The binder covered one face of a β-sheet on its target, together with the sheet's exposed edge and nearby loops. The target was a DUF6591 domain-containing protein from Paratractidigestivibacter sp., possibly just one domain of it.

Target sequence: MWESDSLFKVSIESPRELTELTWPTVGPASVVPAPESTMGKTDVNTSDRYCVWIGNTPIKSYSAYVDKLMSAGFNVDYSRSEKWFKAKNAEGYDILAEYLGYDTMYIWVDVPEE

Starting binder, 65 residues: REPFRVYVKIEPVGDKIEARMRIIPPGDSPHILVAYFPLTTSPAEVRRRTIAIIRKFVEDYIAAQ

Here is the predicted structure of the unmutated complex.
């Protein structure tokens, strides 16, 4: 922990302790292609939001996963760079996929707004 | 109220120190900020200046809500 107060909590981005992760078949993650790697750590898991660190993902595998997301329909209003991807699908699901380094990516999925 | 969660990665990139800030507001997706410092900047000074950037972003974000 680098800094903490009532407004924000700052930590160093570092390798997470990863374990075997089963990609969810219900909730927000169910509409997103499972990543190839099964090594991860869940950050947020609610009915409206799924966020996860996925390891064993070198930058080329991250890029391939983004291609897979776009092929699955996450190509609406998209923004893409070497280490960053944000898009919606036709149903309004919002996805972020970010390469963090250390063969690790972060995936964020939000359900559509009502 | 949940606090903003912030993850920072500090590393040399070319001839500078890069501080990459992944700032996650409660209820919103991550935002990316990047700052650069001369390679001669001490770790303590990098930390202090990075925290100041984060605090300003968070305060501005809240004020805009």
């Amino acid at each position: 922990m680098w800094e903490s107060d009532s407004l924000f909590k700052v930590s160093i981005e570092s390798p997470r302790e990863l374990t075997e992760l089963t990609w969810p078949t219900v909730g927000p993650a169910s509409v997103v292609p499972a990543p190839e790697s099964t090594m991860g750590k869940t950050d947020v898991n609610t009915s409206d939001r799924y966020c996860v660190w996925i390891g064993n993902t070198p930058i080329k595998s991250y890029s391939a996963y983004v291609d897979k997301l776009m092929s699955a329909g996450f190509n609406v209003d998209y923004s893409r760079s070497e280490k960053w991807f944000k898009a919606k699908n036709a149903e309004g699901y919002d996805i972020l996929a970010e390469y963090l380094g250390y063969d690790t990516m972060y995936i964020w999925v939000d359900v559509p707004e009502e | 109220r949940e606090p903003f969660r912030v993850y920072v990665k500090i590393e040399p990139v070319g001839d500078k120190i890069e501080a990459r800030m992944r700032i996650i507001p409660p209820g919103d997706s991550p935002h990316i900020l990047v700052a650069y410092f001369p390679l001669t900047t001490s770790p303590a000074e990098v930390r202090r200046r990075t925290i100041a950037i984060i605090r300003k972003f968070v305060e501005d974000y809240i004020a805009a809500q």

All structures and binding outcomes here were computed, and none was measured in the lab.

The binder's first strand paired with the target's edge through backbone hydrogen bonds. Its second and third strands lay across the sheet, and its helix covered target W2 and F8. Each variant was made from, and compared with, the best design up to that point, called the template.

## Variant 1: K9N, H31N, R47K

With K9N, H31N and R47K, the complex was predicted to form less readily. In the starting binder, K9 hydrogen-bonded to the backbone of target L100, H31 had no steady contact, and R47 engaged target W2 and E3. The variant could not be placed with confidence, so no single substitution could be blamed.

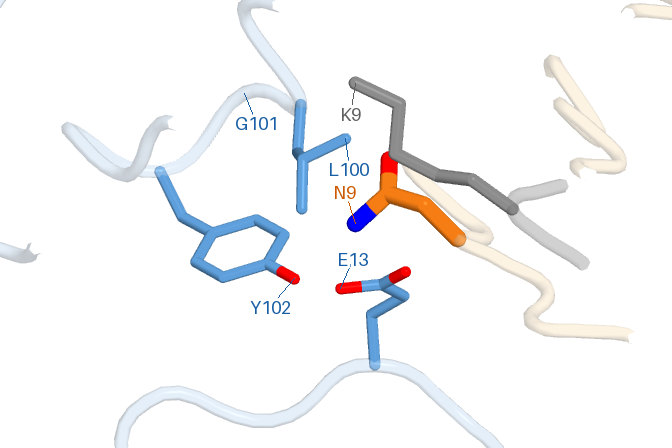
Binder K9N near target E13, L100, G101 and Y102, with the old side chain gray, the new one orange and target residues blue. Only one of the repeated predictions is pictured each time, with dashes for its possible hydrogen bonds; the discussion ignores those that don't recur across predictions.

## Variant 2: Y7W

Y7W impaired predicted binding. The tyrosine, on the binder's first strand, had rested against target S11 and E13. Tryptophan offers a larger aromatic surface, but this variant had no reliable binding pose, and the contacts left the loss unexplained.

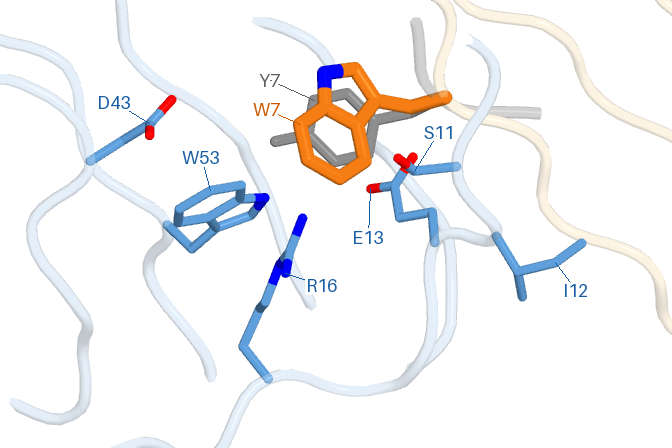
Binder Y7W with target S11, I12, E13 and R16.

## Variant 3: K9N, I32L, V34T

After K9N, I32L and V34T, the binder was predicted to hold the target more tightly, and this variant became the template. Binder N9 kept the hydrogen bond to the target L100 backbone and also touched target E13. On the third strand, L32 reached target L96 as well as W84, while T34 supplied a hydroxyl, which valine lacks, and hydrogen-bonded to W84.

Elsewhere, binder E11 gained a salt bridge to target K83, and binder R5 lost its own to target D43. Credit could not be divided among the substitutions.

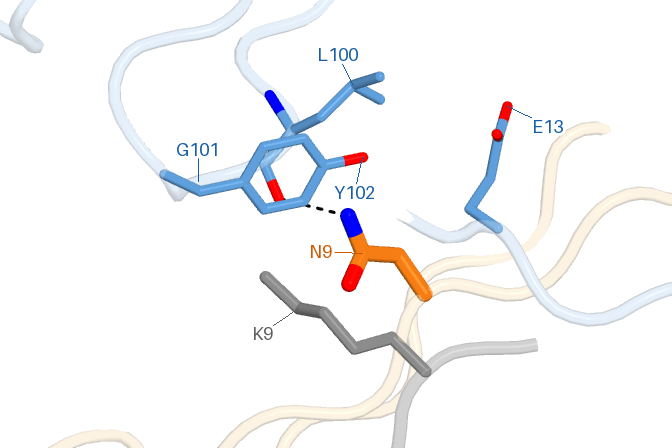
Binder K9N beside target E13, L100, G101 and Y102.

## Variant 4: R47N

Modelled with the target, the R47N variant appeared to be a weaker binder. The helix arginine had packed against target W2, hydrogen-bonded to its backbone and formed a salt bridge with target E3. Asparagine kept only the packing, suggesting that the site favored a long, positively charged side chain.

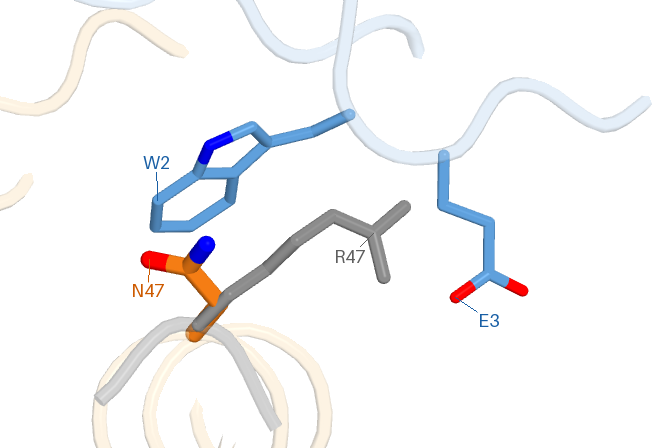
Binder R47N with target W2 and E3.

## Variant 5: P30R

The P30R variant's predicted engagement with the target faded sharply, and no dependable pose remained. Proline in this binder loop had sat against target L96 and W108. A flexible, charged arginine probably suited that hydrophobic patch poorly, and may also have loosened the loop.

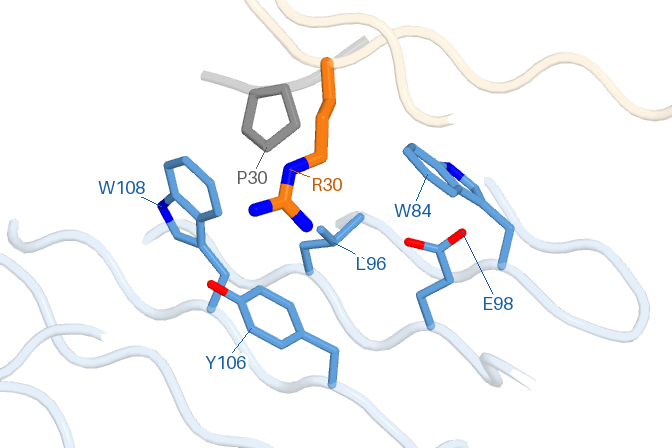
Binder P30R among target W84, L96, E98, Y106 and W108.

## Variant 6: V8D, N9V, R20D

When V8D, N9V and R20D were introduced, predicted binding weakened greatly and the pose became uncertain. Binder V8 had paired with the target's edge strand and packed against target W2 and I12, a poor setting for a charge. R20D put an acid where arginine had formed a salt bridge with target E98, and N9V removed a polar side chain near target L100. Any of these could have contributed.

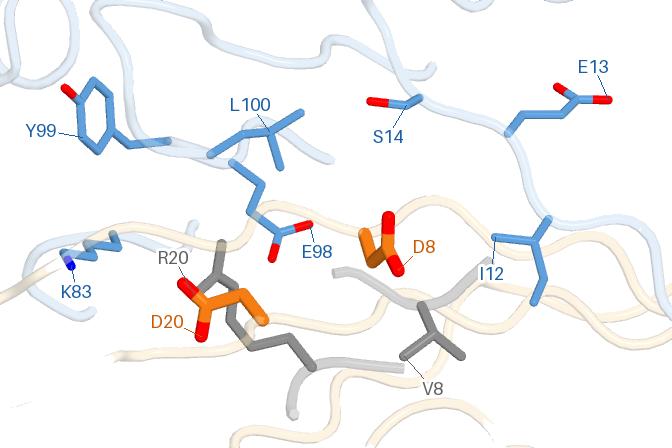
Binder V8D and R20D with target I12, E13, K83, E98 and L100.

## Variant 7: E11M, L32P, L33F

With E11M, L32P and L33F, the complex was expected to form far less readily, and its arrangement was unresolved. Methionine could not replace binder E11's salt bridge to target K83. Proline, lacking a backbone NH, may have disrupted the strand that held L32 against target W84 and L96. Binder L33 had made no steady contact.

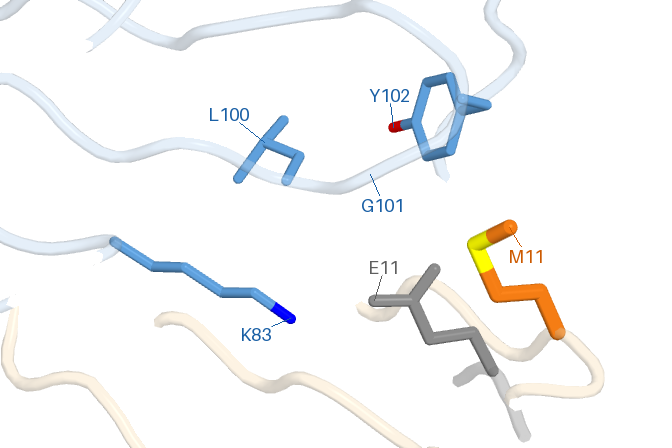
Binder E11M near target K83, L100, G101 and Y102.

## Variant 8: V6L, L32H, R47L

V6L, L32H and R47L together severely impaired predicted binding, leaving no trustworthy pose. Binder V6 had paired with the backbone of target K9 and S11 and rested on target V10, and leucine favors strands less than valine does. L32H brought a polar ring to target W84 and L96, while R47L removed the charge facing target E3. Their effects could not be separated.

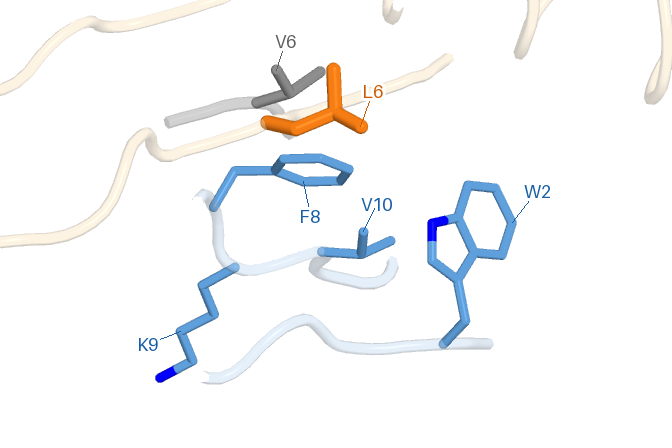
Binder V6L with target W2, F8, K9 and V10.

## Variant 9: P3L, T50R, I51T

After P3L, T50R and I51T, the modelled binder held the target much more loosely and had no settled position. Binder P3 had touched target F8 and K9, T50 had touched target W2, and I51 had lain across target W2, E3, F8 and V10. Adding charge and polarity to the helix plausibly spoiled its cover of this largely hydrophobic patch.

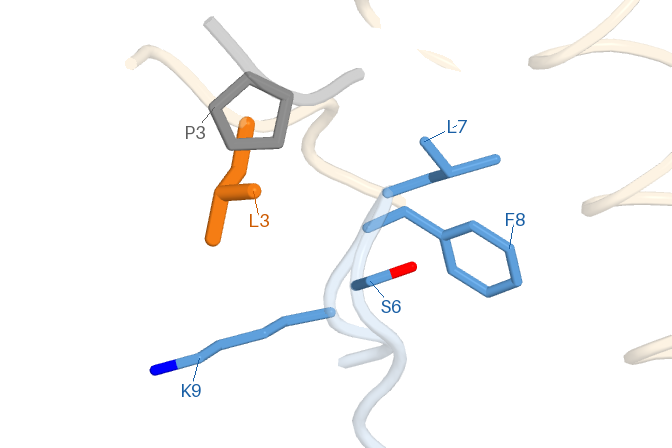
Binder P3L beside target S6, L7, F8 and K9.

## Variant 10: E11F, D28K, P30R

The variant carrying E11F, D28K and P30R looked a far weaker binder in the model, with no convincing pose. D28K might have eased the repulsion between binder D28 and target E113. However, it came with the loss of the acid facing target K83 and with P30R, which had been damaging alone.

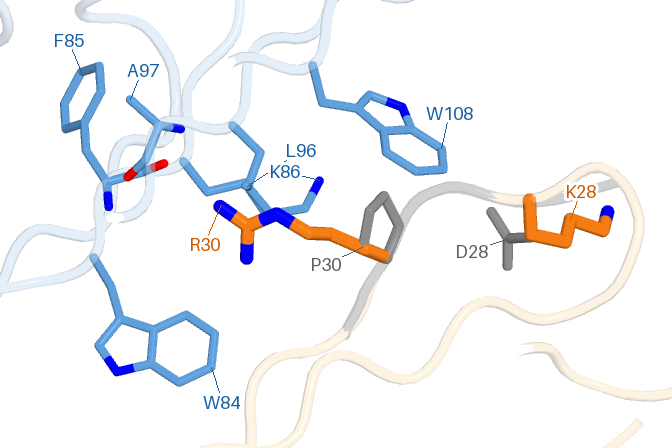
Binder P30R and D28K, laid onto the template's pose, with target W84, K86, L96 and W108.

## Variant 11: R20A, L32M, L33F

With R20A, L32M and L33F, predicted engagement fell steeply and the binder could not be placed reliably. Alanine could supply neither binder R20's salt bridge to target E98 nor its hydrogen bond to the target Y99 backbone. That was a plausible cause, although the more flexible methionine at target W84 and L96, or the added bulk at binder position 33, could also have mattered.

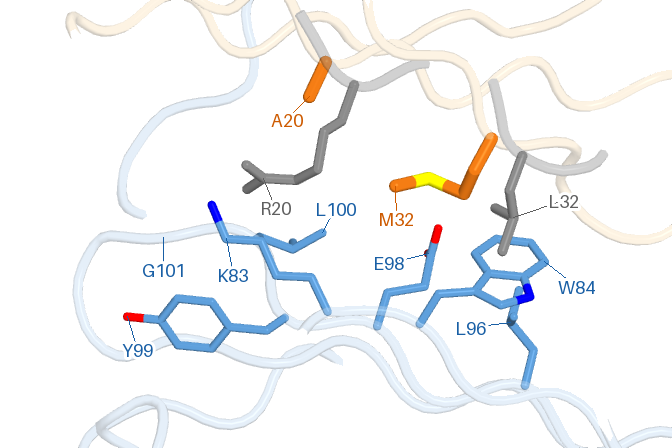
Binder R20A and L32M with target K83, W84, L96, E98 and Y99.

## Variant 12: N9Y

Introducing N9Y weakened predicted binding. Tyrosine kept the contact with target E13 and reached target G101 and Y102, but lost the hydrogen bond to the target L100 backbone that both lysine and asparagine had made. Binder R20 also lost its salt bridge to target E98. The added packing apparently did not make up for these polar contacts.

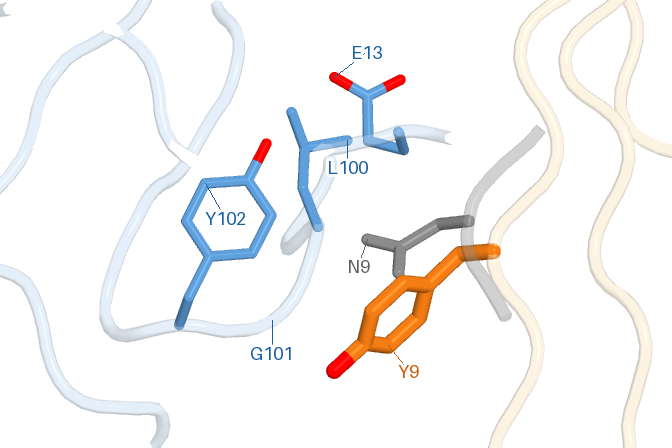
Binder N9Y with target E13, L100, G101 and Y102.

## Variant 13: V6Y, M21I, R47L

With V6Y, M21I and R47L, the complex was predicted to form much less readily, and no clear pose emerged. Tyrosine may have been too large for the place binder V6 filled against target V10, and leucine again removed the charge facing target E3. Binder M21 had no steady target contact, so the part played by M21I was unclear.

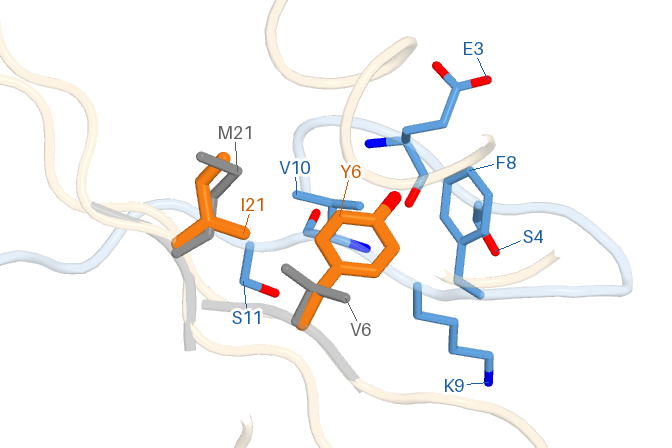
Binder V6Y and M21I, laid onto the template's pose, with target F8, K9, V10 and S11.

## Variant 14: E11R, D28R, R55E

E11R, D28R and R55E greatly impaired computed binding and left the pose in doubt. All were charge reversals. D28R could have suited nearby target E113, but E11R set a positive charge against target K83. R55E set an acid against target D5, where the helix arginine had formed a salt bridge while packing against target F8. Repulsion at these sites was a likely contributor.

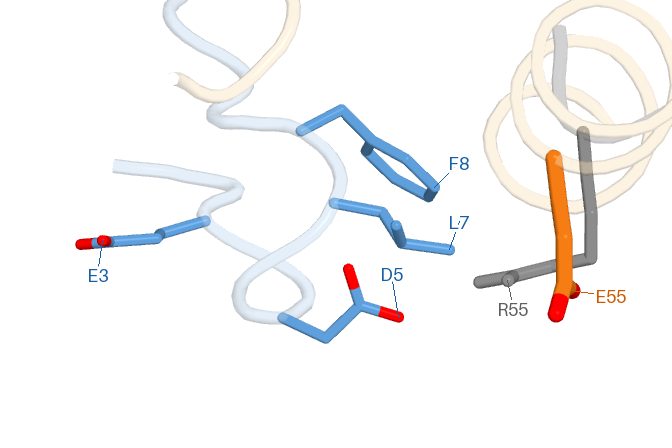
Binder R55E near target E3, D5, L7 and F8.

## Variant 15: E11D, P30S, T50V

After E11D, P30S and T50V, the binder's predicted hold was far looser, with no well-defined pose. Aspartate kept the charge but may have been too short to reach target K83. Serine gave up proline's ring against target L96 and W108, and valine removed a hydroxyl beside target W2. The changes were modest in size, and none was isolated.

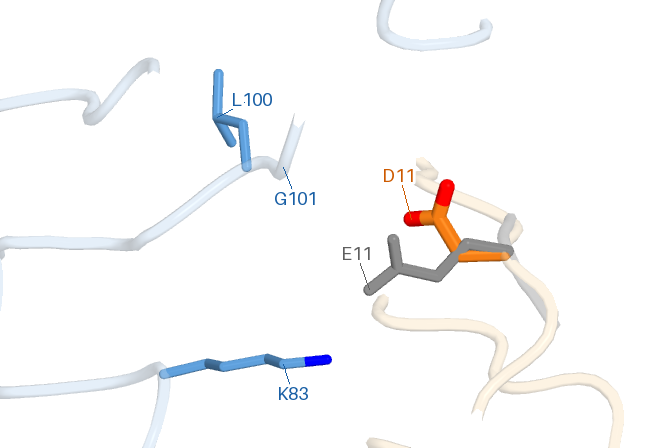
Binder E11D, laid onto the template's pose, with target K83, L100 and G101.

## Variant 16: Y7W, V13D, R47K

Modelled in complex, the variant with Y7W, V13D and R47K appeared to be a stronger binder, and it became the template. Binder W7 spread across target S11, E13 and R16, where the template's tyrosine had touched only S11. Binder K47 preserved arginine's contacts with target W2 and E3. Binder V13 had only grazed target K83, and D13 made no steady contact.

Y7W had lowered predicted binding alone in the starting design, so its effect may have depended on the surrounding sequence, or the gain may have come from the other substitutions.

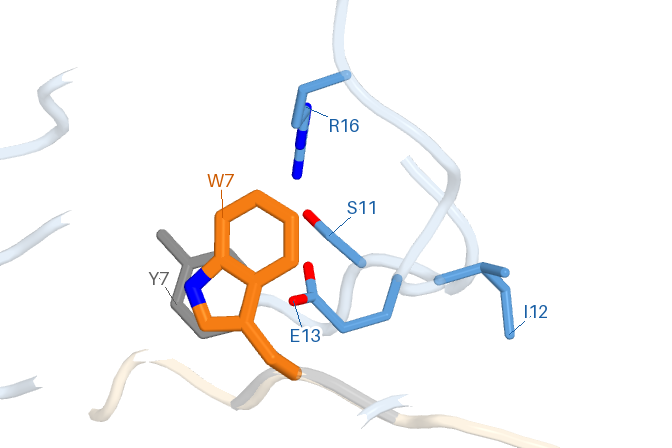
Binder Y7W against target S11, I12, E13 and R16.

## Variant 17: L32I

The L32I variant's predicted engagement intensified greatly, and it became the template. This restored the starting residue, which packed against target W84 and L96 just as leucine had. Binder R20 added packing with target E98 and no longer sat close to the like charge of target K83. Binder R22 gained contact with target W108, while binder W7 lost target R16.

Isoleucine's β-branched side chain favors strands and may have seated the sheet better, though the contacts at position 32 did not explain so large a gain. The result also suggested that variant 3 had improved despite I32L.

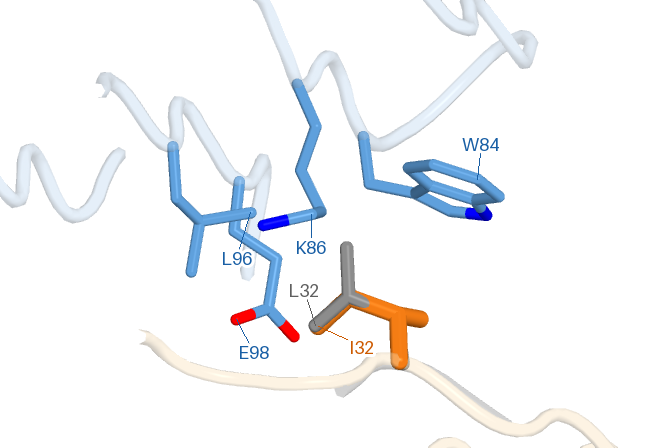
Binder L32I with target W84, K86, L96 and E98.

## Variant 18: E11A

When E11A was introduced, predicted binding dropped drastically and no credible pose remained. Alanine removed the carboxylate that had paired with target K83. Earlier changes at binder position 11 had all come with other substitutions, so this was the clearest sign that the glutamate mattered, probably through that salt bridge.

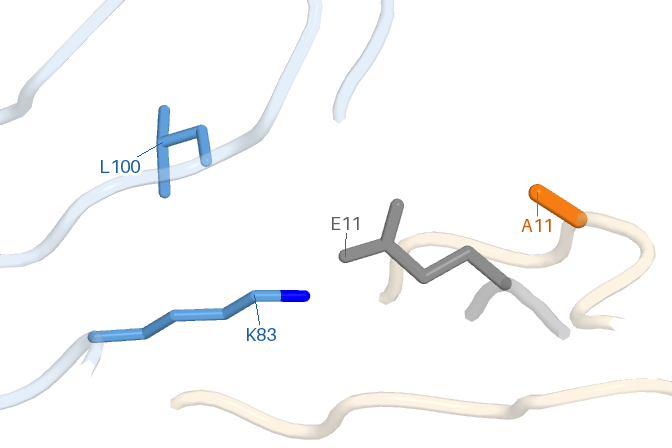
Binder E11A beside target K83 and L100.

## Variant 19: V6R, W7T, R22K

With V6R, W7T and R22K, the complex was expected to form far less readily, and its geometry was uncertain. V6R placed a charge against target V10, and W7T removed the ring covering target S11 and E13. Binder R22 had bridged target E13 and E98 while lying against target L96, Y106 and W108. Lysine kept the charge but lacked the broad guanidinium group, although its share of the loss was unknown.

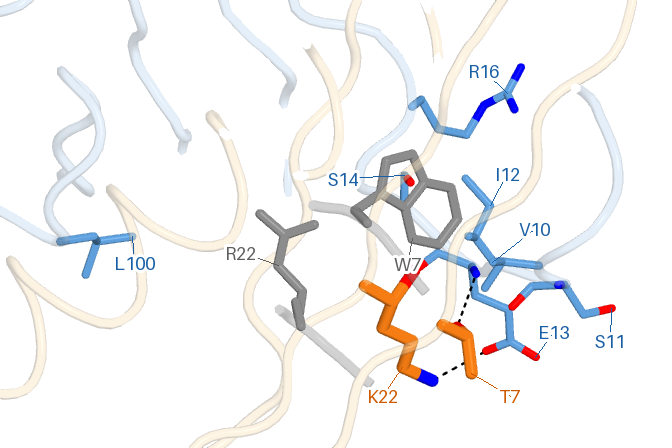
Binder R22K and W7T with target V10, S11, E13, R16 and L100.

## The resulting design

Variant 17 was the best overall, with a confidently modelled interface and far better predicted binding than the start. It carried Y7W, K9N, V13D, V34T and R47K.

Final sequence: REPFRVWVNIEPDGDKIEARMRIIPPGDSPHILTAYFPLTTSPAEVKRRTIAIIRKFVEDYIAAQ

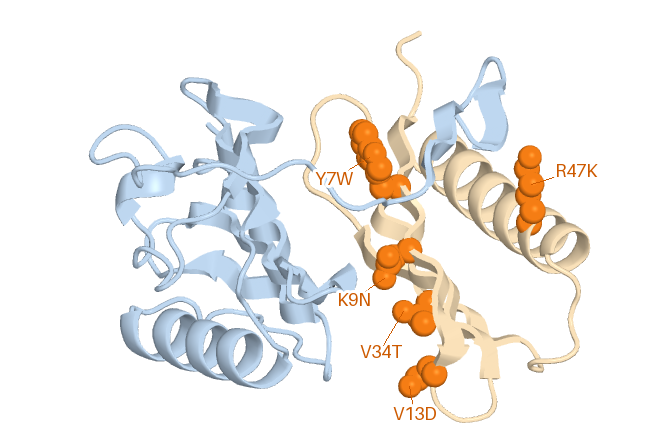
The final complex, with the target pale blue, the binder pale orange and side chains that differ from the start as orange spheres.

## What the predictions favored

The modelled interface rested on backbone pairing of binder F4, V6 and V8 with target L7, K9, S11 and E13. Around it, the predictions favored keeping hydrophobic cover over target W2, F8 and V10, supplied by those binder residues and by I51, I54 and V58 on the helix. Over target W84, L96 and W108, they favored proline at binder position 30 and isoleucine rather than leucine at 32.

The preferred charges complemented the target's. Single substitutions supported glutamate at binder position 11, facing target K83, and a long basic residue at 47, beside target W2 and E3. Arginines at binder positions 20, 22 and 55 met target E98, E13 and D5, though they were changed only in combinations. At binder position 9, asparagine bonding to the target L100 backbone was preferred to tyrosine, while the value of tryptophan at 7 remained uncertain.

The predictions argued against removing or reversing those charges, placing charged or polar residues on the hydrophobic patches, and adding bulk at the expense of hydrogen bonds.